# Reading a minibinder interface on an HMA domain

The target is an HMA domain-containing protein from Mesangiospermae, possibly a single domain of it: MSEKYCCMVMRINVDCNSCCRKLRRIILRMKAIENHMIEKQQRRVFVFGRFEPGDVAIKIKKKMNRRVEILEVQEMEGEAQNEGE

The starting design is a 94-residue minibinder: NKEEELMEKFQQTLKKAIRAIVNGDDKRLEKAVKKMATMLSPKDAKAMKKIVSSKRFKKRARKVAAKVPDKDVGVSKALVVLMPMLMRRIAAMN

This is the structural model for those sequences.
């Protein structure tokens, strides 16, 4: 469905190591996500890949059983950017 | 484990390189590039240096980072976006 790369930044309360490990496991099971970074102290999570932002945010919210706030979504330029990357 | 530690160290150093690019700080960029080179094979280090020093990579990093008012968020965003592309291009060159 999604042919375009996007980067989404979320705020998620991941204030402990076990929460971070759970979140990382959830993210790594999503094949559409090519890269991620969890900034525990800032409670920020970055995901990059070819996905629908809402679908990813909902799945994380359900599996983490906690609020997920979408801070930003940036759609990358088309397939020319994909090739140049 | 050892692979995870090396990847995290490389990622942190790439973040510093991107911050240096965004700030226009050529000295800090050179320092970060040298440090990343020590974490890679000689062939991969050569490819990495070529890509990270290119006008195209720098322009893309600045563009991605500039779309957010918080510079720290912008740099982290550029890292997440560009690292998979960097690794794929290194592999393609070698």

The site lies mainly on the target's β-strands. Cys7, Val9, Met37, Phe46 and Phe48, with Met76 from a loop, form a nonpolar surface, accompanied by polar Asn35 and Gln74 and charged Glu34, Glu39, Arg44 and Glu72. The binder lays helix 5 across this surface, with helices 1 and 4 nearby.

All structures and binding effects described here are computed, so however plausible they seem, they are predictions rather than measurements. Each mutant is built on and compared with the template, the best design so far.

## 1. Lys67Asn + Arg89Glu

Lys67Asn + Arg89Glu outperforms the starting design in silico and becomes the template. Binder Lys67, in helix 4, only grazes target Glu72 and Gln74, while Arg89, in helix 5, rests against target Glu85. Neither replacement holds a lasting contact, and binder Val80 loses touch with target Met37. The contacts do not explain the gain, and neither mutation can be credited alone.

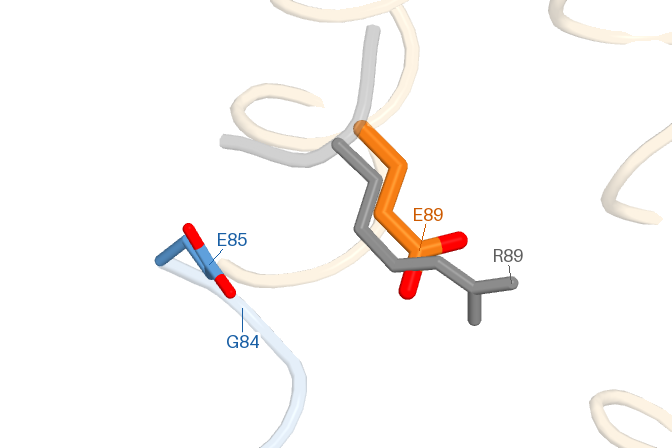
Arg89Glu near target Gly84 and Glu85, with the old side chain in gray, the new one in orange and target residues in blue. In every panel, a dashed line is a polar contact in that particular model; the text counts only contacts that most of the models share.

## 2. Lys77Met

Lys77Met is expected to enhance affinity. In helix 5, the lysine lies against target Cys7, Val9 and Phe46, forming a salt bridge with Glu72 and a hydrogen bond to Gln74. Methionine gives up those bonds but keeps the same neighbors, probably sparing the cost of burying a charge on a nonpolar patch. Binder Val73 and Val80 also gain contact with target Val9 and Met37, respectively, and the backbone of binder Val64 hydrogen-bonds to target Gln74. Met77 is carried forward.

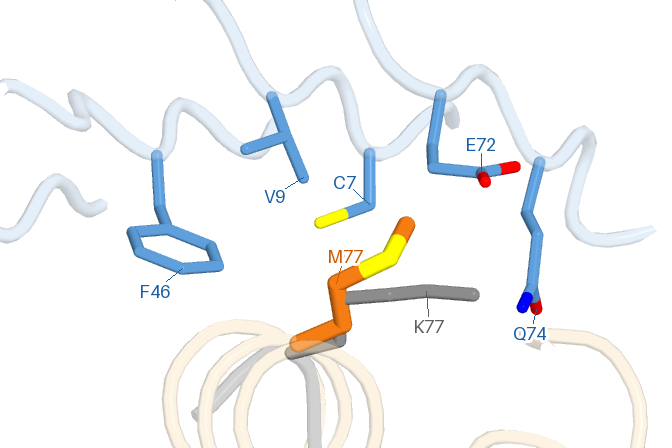
Lys77Met with target Cys7, Val9, Phe46, Glu72 and Gln74.

## 3. Glu89Arg

The reversion Glu89Arg scores about level with the template, which keeps Glu89. The glutamate has no regular partner, and arginine merely brushes target Asn82. A new hydrogen bond from binder Arg60 to the backbone of target Glu79 brings no evident benefit.

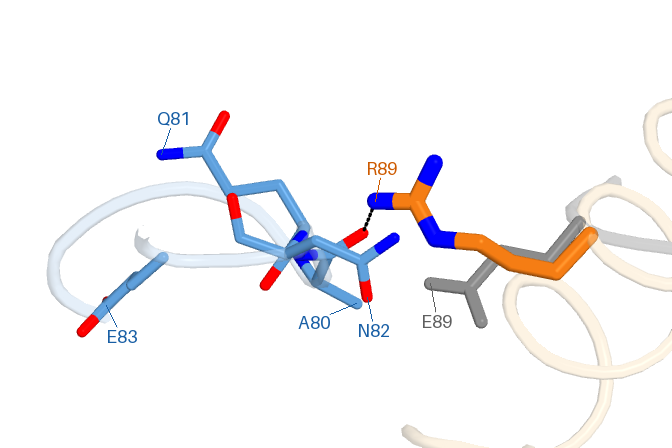
Glu89Arg beside target Ala80, Gln81, Asn82 and Glu83.

## 4. Val81Thr

Val81Thr is predicted to be harmless, but is not kept. This helix 5 valine touches target Cys7, Phe48 and Met76. Threonine retains the latter two, perhaps because its branched shape resembles valine's. Binder Asp72 loses both its salt bridge with target Arg44 and its unfavorable proximity to Glu39, changes that may cancel.

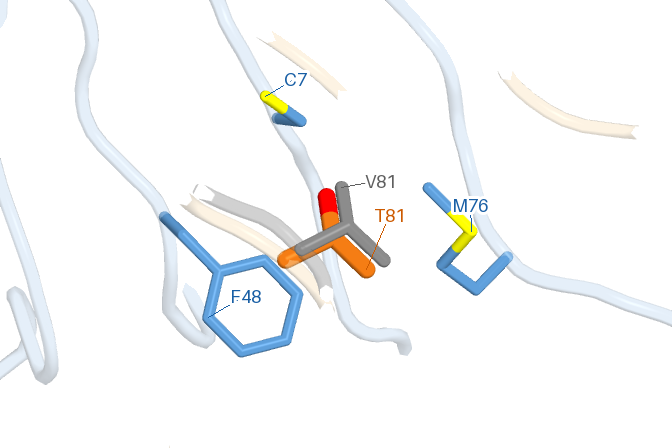
Val81Thr with target Cys7, Phe48 and Met76.

## 5. Lys15Arg

Predicted affinity is essentially unchanged by Lys15Arg, so the template stands. The helix 1 lysine forms a salt bridge with target Glu39, whereas arginine makes only glancing contact. That bridge therefore seems to contribute little.

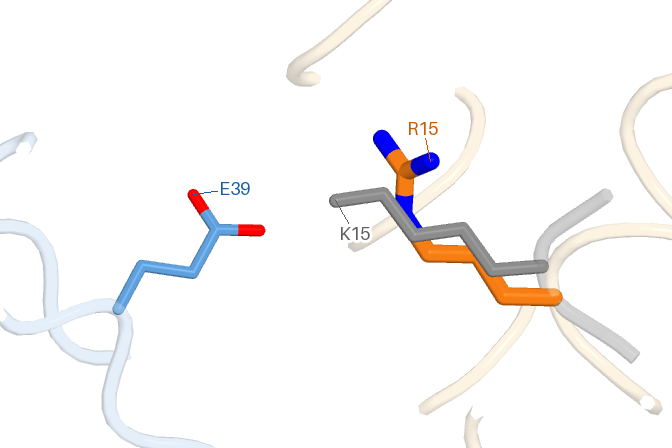
Lys15Arg beside target Glu39.

## 6. Gln12Met

Gln12Met matches the template in silico and is set aside. Glutamine, in helix 1, just reaches target Met37, and methionine finds no stable contact. A greasier side chain presumably offers little without a surface to settle on.

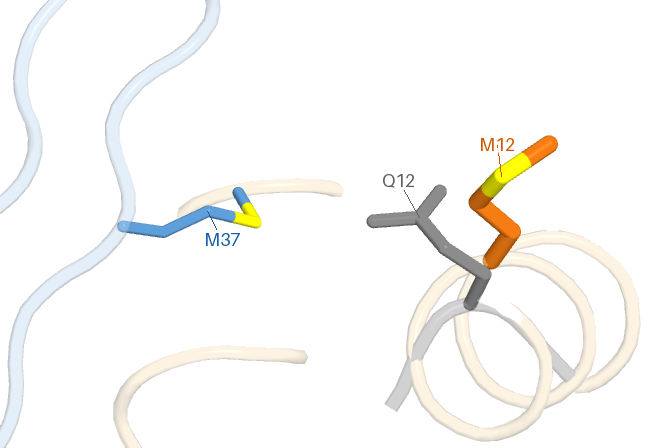
Gln12Met near target Met37.

## 7. Gln11Ile

The Gln11Ile mutation is predicted to be neutral and is not adopted. Glutamine skims target His36, while isoleucine has no consistent partner, suggesting that this part of helix 1 is peripheral.

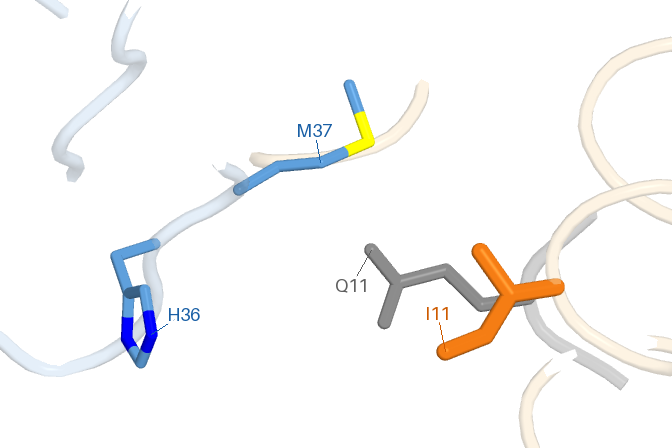
Gln11Ile near target His36 and Met37.

## 8. Ser76Thr

Ser76Thr scores on a par with the template, and serine stays. Both residues hydrogen-bond from helix 5 to target Glu39 and lie against Phe46, so the shared hydroxyl plausibly does the same job. Binder Val80 loses its contact with target Met37 at no apparent cost.

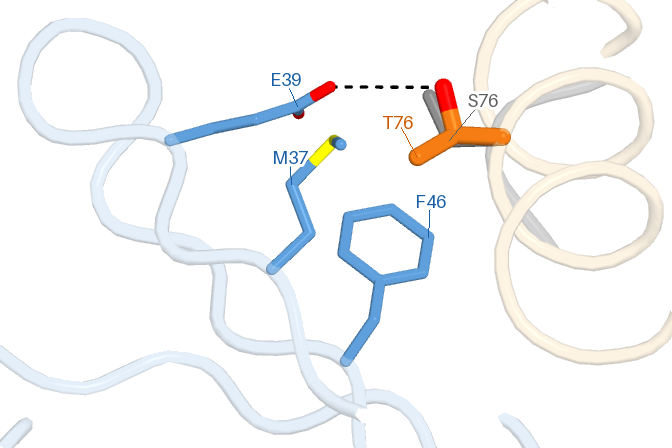
Ser76Thr with target Met37, Glu39 and Phe46.

## 9. Gln12Ser + Asp72Ser

Together, Gln12Ser + Asp72Ser are expected to leave affinity much as it is, and neither is retained. Binder position 12 loses its faint contact with target Met37. In helix 5, Ser72 replaces aspartate's salt bridge to target Arg44 with a hydrogen bond and removes a negative charge near target Glu39. Weaker attraction may be balanced by less repulsion.

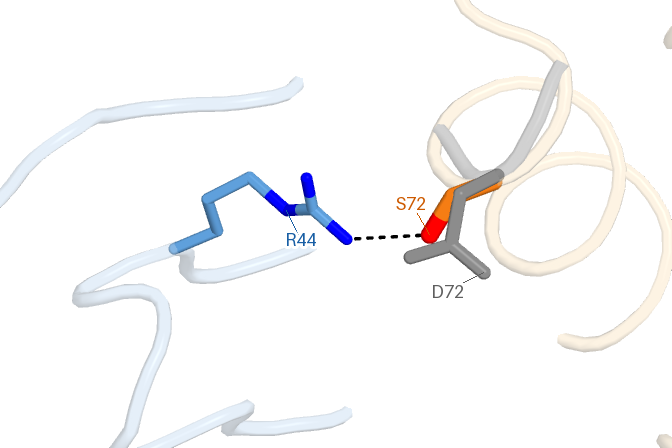
Asp72Ser beside target Arg44.

## 10. Val80Met

Val80Met is predicted to be harmful and is dropped. From helix 5, valine nestles among target Asn35, Met37, Phe46 and Phe48. Methionine preserves the backbone hydrogen bond to target Asn35 and reaches Cys7 and His36, but loses Phe48. The longer chain probably fits this space less well, even though it finds new neighbors.

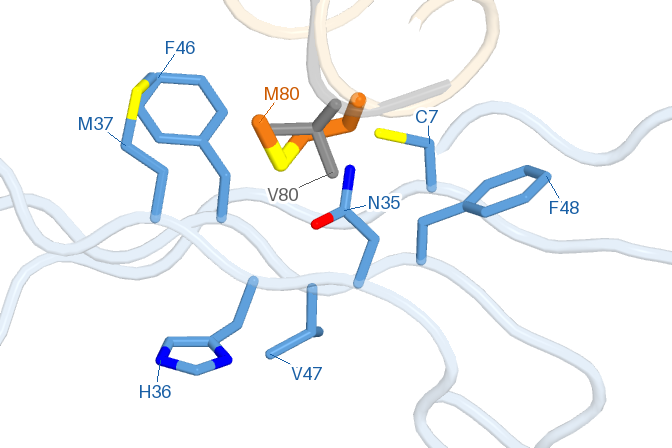
Val80Met among target Cys7, Asn35, His36, Met37, Phe46, Val47 and Phe48.

## 11. Val81Met

In silico, Val81Met performs like the template, which remains unchanged. Methionine meets target Cys7, Phe48 and Met76 just as valine does. Binder position 81 appears to accommodate extra length better than position 80.

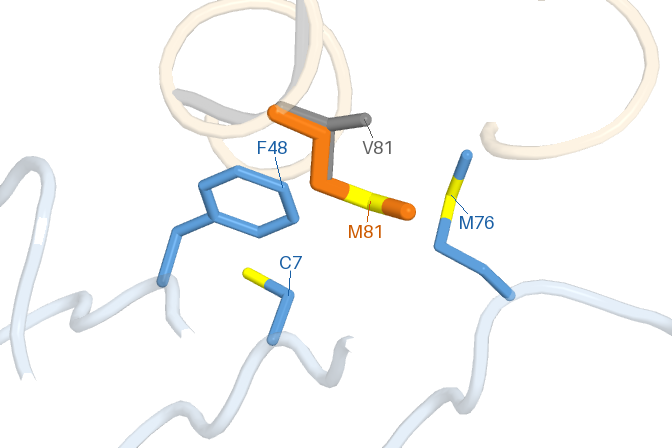
Val81Met with target Cys7, Phe48 and Met76.

## 12. Met77His

Met77His is expected to reduce affinity sharply, so methionine stays. Histidine keeps contact with target Cys7 and Phe46 but loses Val9, Glu72 and Gln74. Binder Val73 also parts from target Val9, and a new hydrogen bond from binder Asn67 to target Gln74 does not compensate. A rigid, polar ring likely follows this surface less well than a flexible, nonpolar chain.

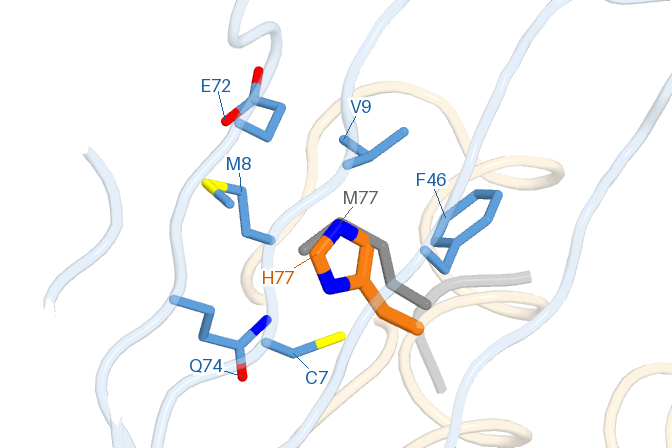
Met77His with target Cys7, Met8, Val9, Phe46, Glu72 and Gln74.

## 13. Val73Glu + Met77Lys

The mutant Val73Glu + Met77Lys scores far below the template and is discarded. Both helix 5 positions lose target Val9. Binder Glu73 gains a salt bridge with target Arg44 but sits near the like-charged Glu72. Binder Lys77 restores its polar bonds to target Glu72 and Gln74, while binder Val68 loses contact with that glutamate. Mutant 2 suggests that lysine accounts for some of the drop; a second charge on the nonpolar patch may add to it, but Val73Glu is not tested alone.

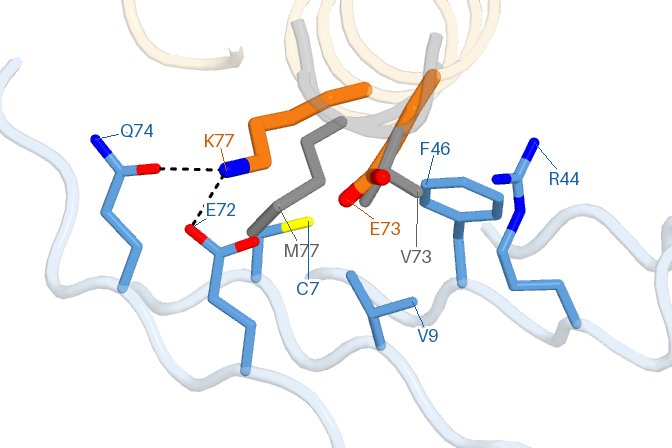
Val73Glu + Met77Lys with target Cys7, Val9, Arg44, Phe46, Glu72 and Gln74.

## 14. Glu89Gln

Glu89Gln is predicted to be harmless and leaves the template in place. Neither residue engages the target persistently. With glutamate, arginine and glutamine scoring alike, charge here seems unimportant in this template.

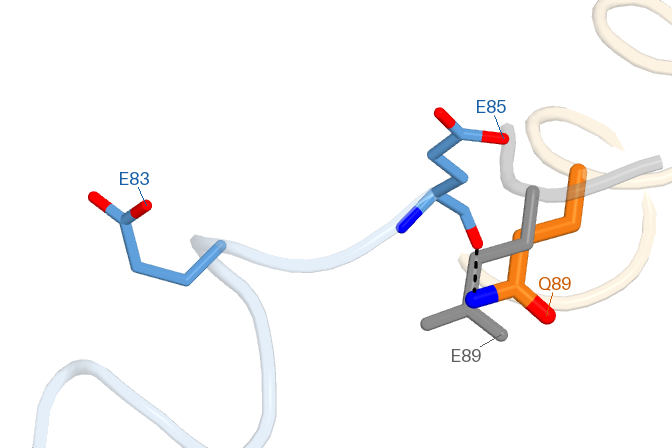
Glu89Gln near target Glu83 and Glu85.

## 15. Val73Asp

Val73Asp scores about the same as the template and is not kept. Aspartate loses target Val9 and approaches the like-charged Glu39, but stays against Phe46 and takes over the salt bridge to target Arg44 from binder Asp72. Nearby, binder Pro69 replaces Val68 against target Glu72, and binder Met77 reaches target Met8. These exchanges may offset one another.

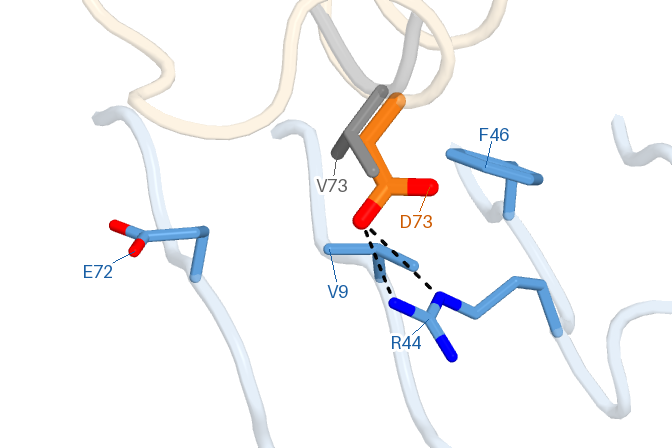
Val73Asp with target Val9, Arg44, Phe46 and Glu72.

## 16. Asn67Lys

The reversion Asn67Lys is predicted to be helpful and is carried forward. Asparagine scarcely reaches target Gln74, whereas lysine lies along Gln74 and Met76 and hydrogen-bonds to the Glu75 backbone. Binder Val64 and Met77 now touch target Met76, and binder Val68 meets target Gln74. This closer fit around helix 4 apparently outweighs losing binder Val64's backbone hydrogen bond and the contacts of binder Val73 and Met77 with target Val9.

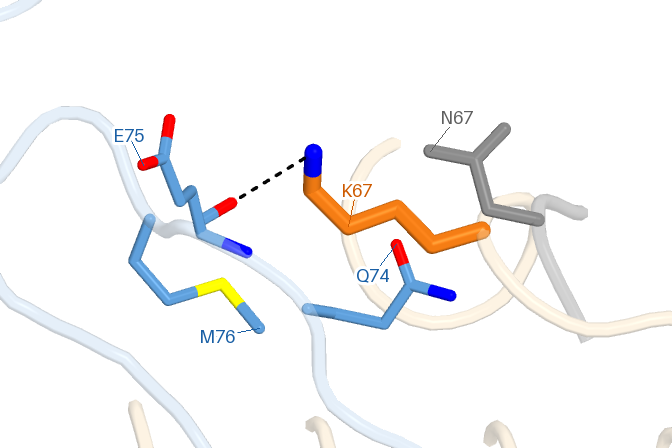
Asn67Lys with target Gln74, Glu75 and Met76.

## The resulting design

Mutant 16 is the best design overall: NKEEELMEKFQQTLKKAIRAIVNGDDKRLEKAVKKMATMLSPKDAKAMKKIVSSKRFKKRARKVAAKVPDKDVGVSMALVVLMPMLMREIAAMN

It scores far above the starting design and has a confidently predicted interface. With Lys67 restored, it differs from the start only by Lys77Met + Arg89Glu.

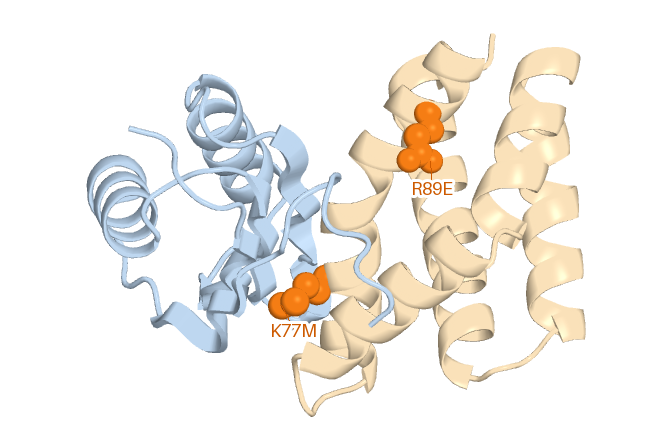
The final complex, with the target in pale blue, the binder in pale orange and the side chains changed by Lys77Met + Arg89Glu as orange spheres.

## What this target wants from a binder

The predictions favor a helix that covers the target's nonpolar strands with well-fitted side chains. At binder position 77, flexible, uncharged methionine scores above lysine and far above histidine. Position 80 prefers compact valine to methionine, while position 81 accepts valine, threonine or methionine. With Met77 present, lysine is favored over asparagine at 67, probably because it reaches the target backbone.

Around this core, binder position 76 suits a small hydroxyl-bearing residue. Binder Leu79 and Pro84 add packing and Arg88 pairs with target Glu34, though none of these is tested. The substitutions tried at binder positions 11, 12, 15 and 72, and the single changes at 89, make little predicted difference.

The predictions argue against a polar ring or a charge at binder position 77, extra length at 80, and Glu73 combined with Lys77, although Asp73 alone is tolerated. On this surface, they favor good nonpolar fit over additional salt bridges.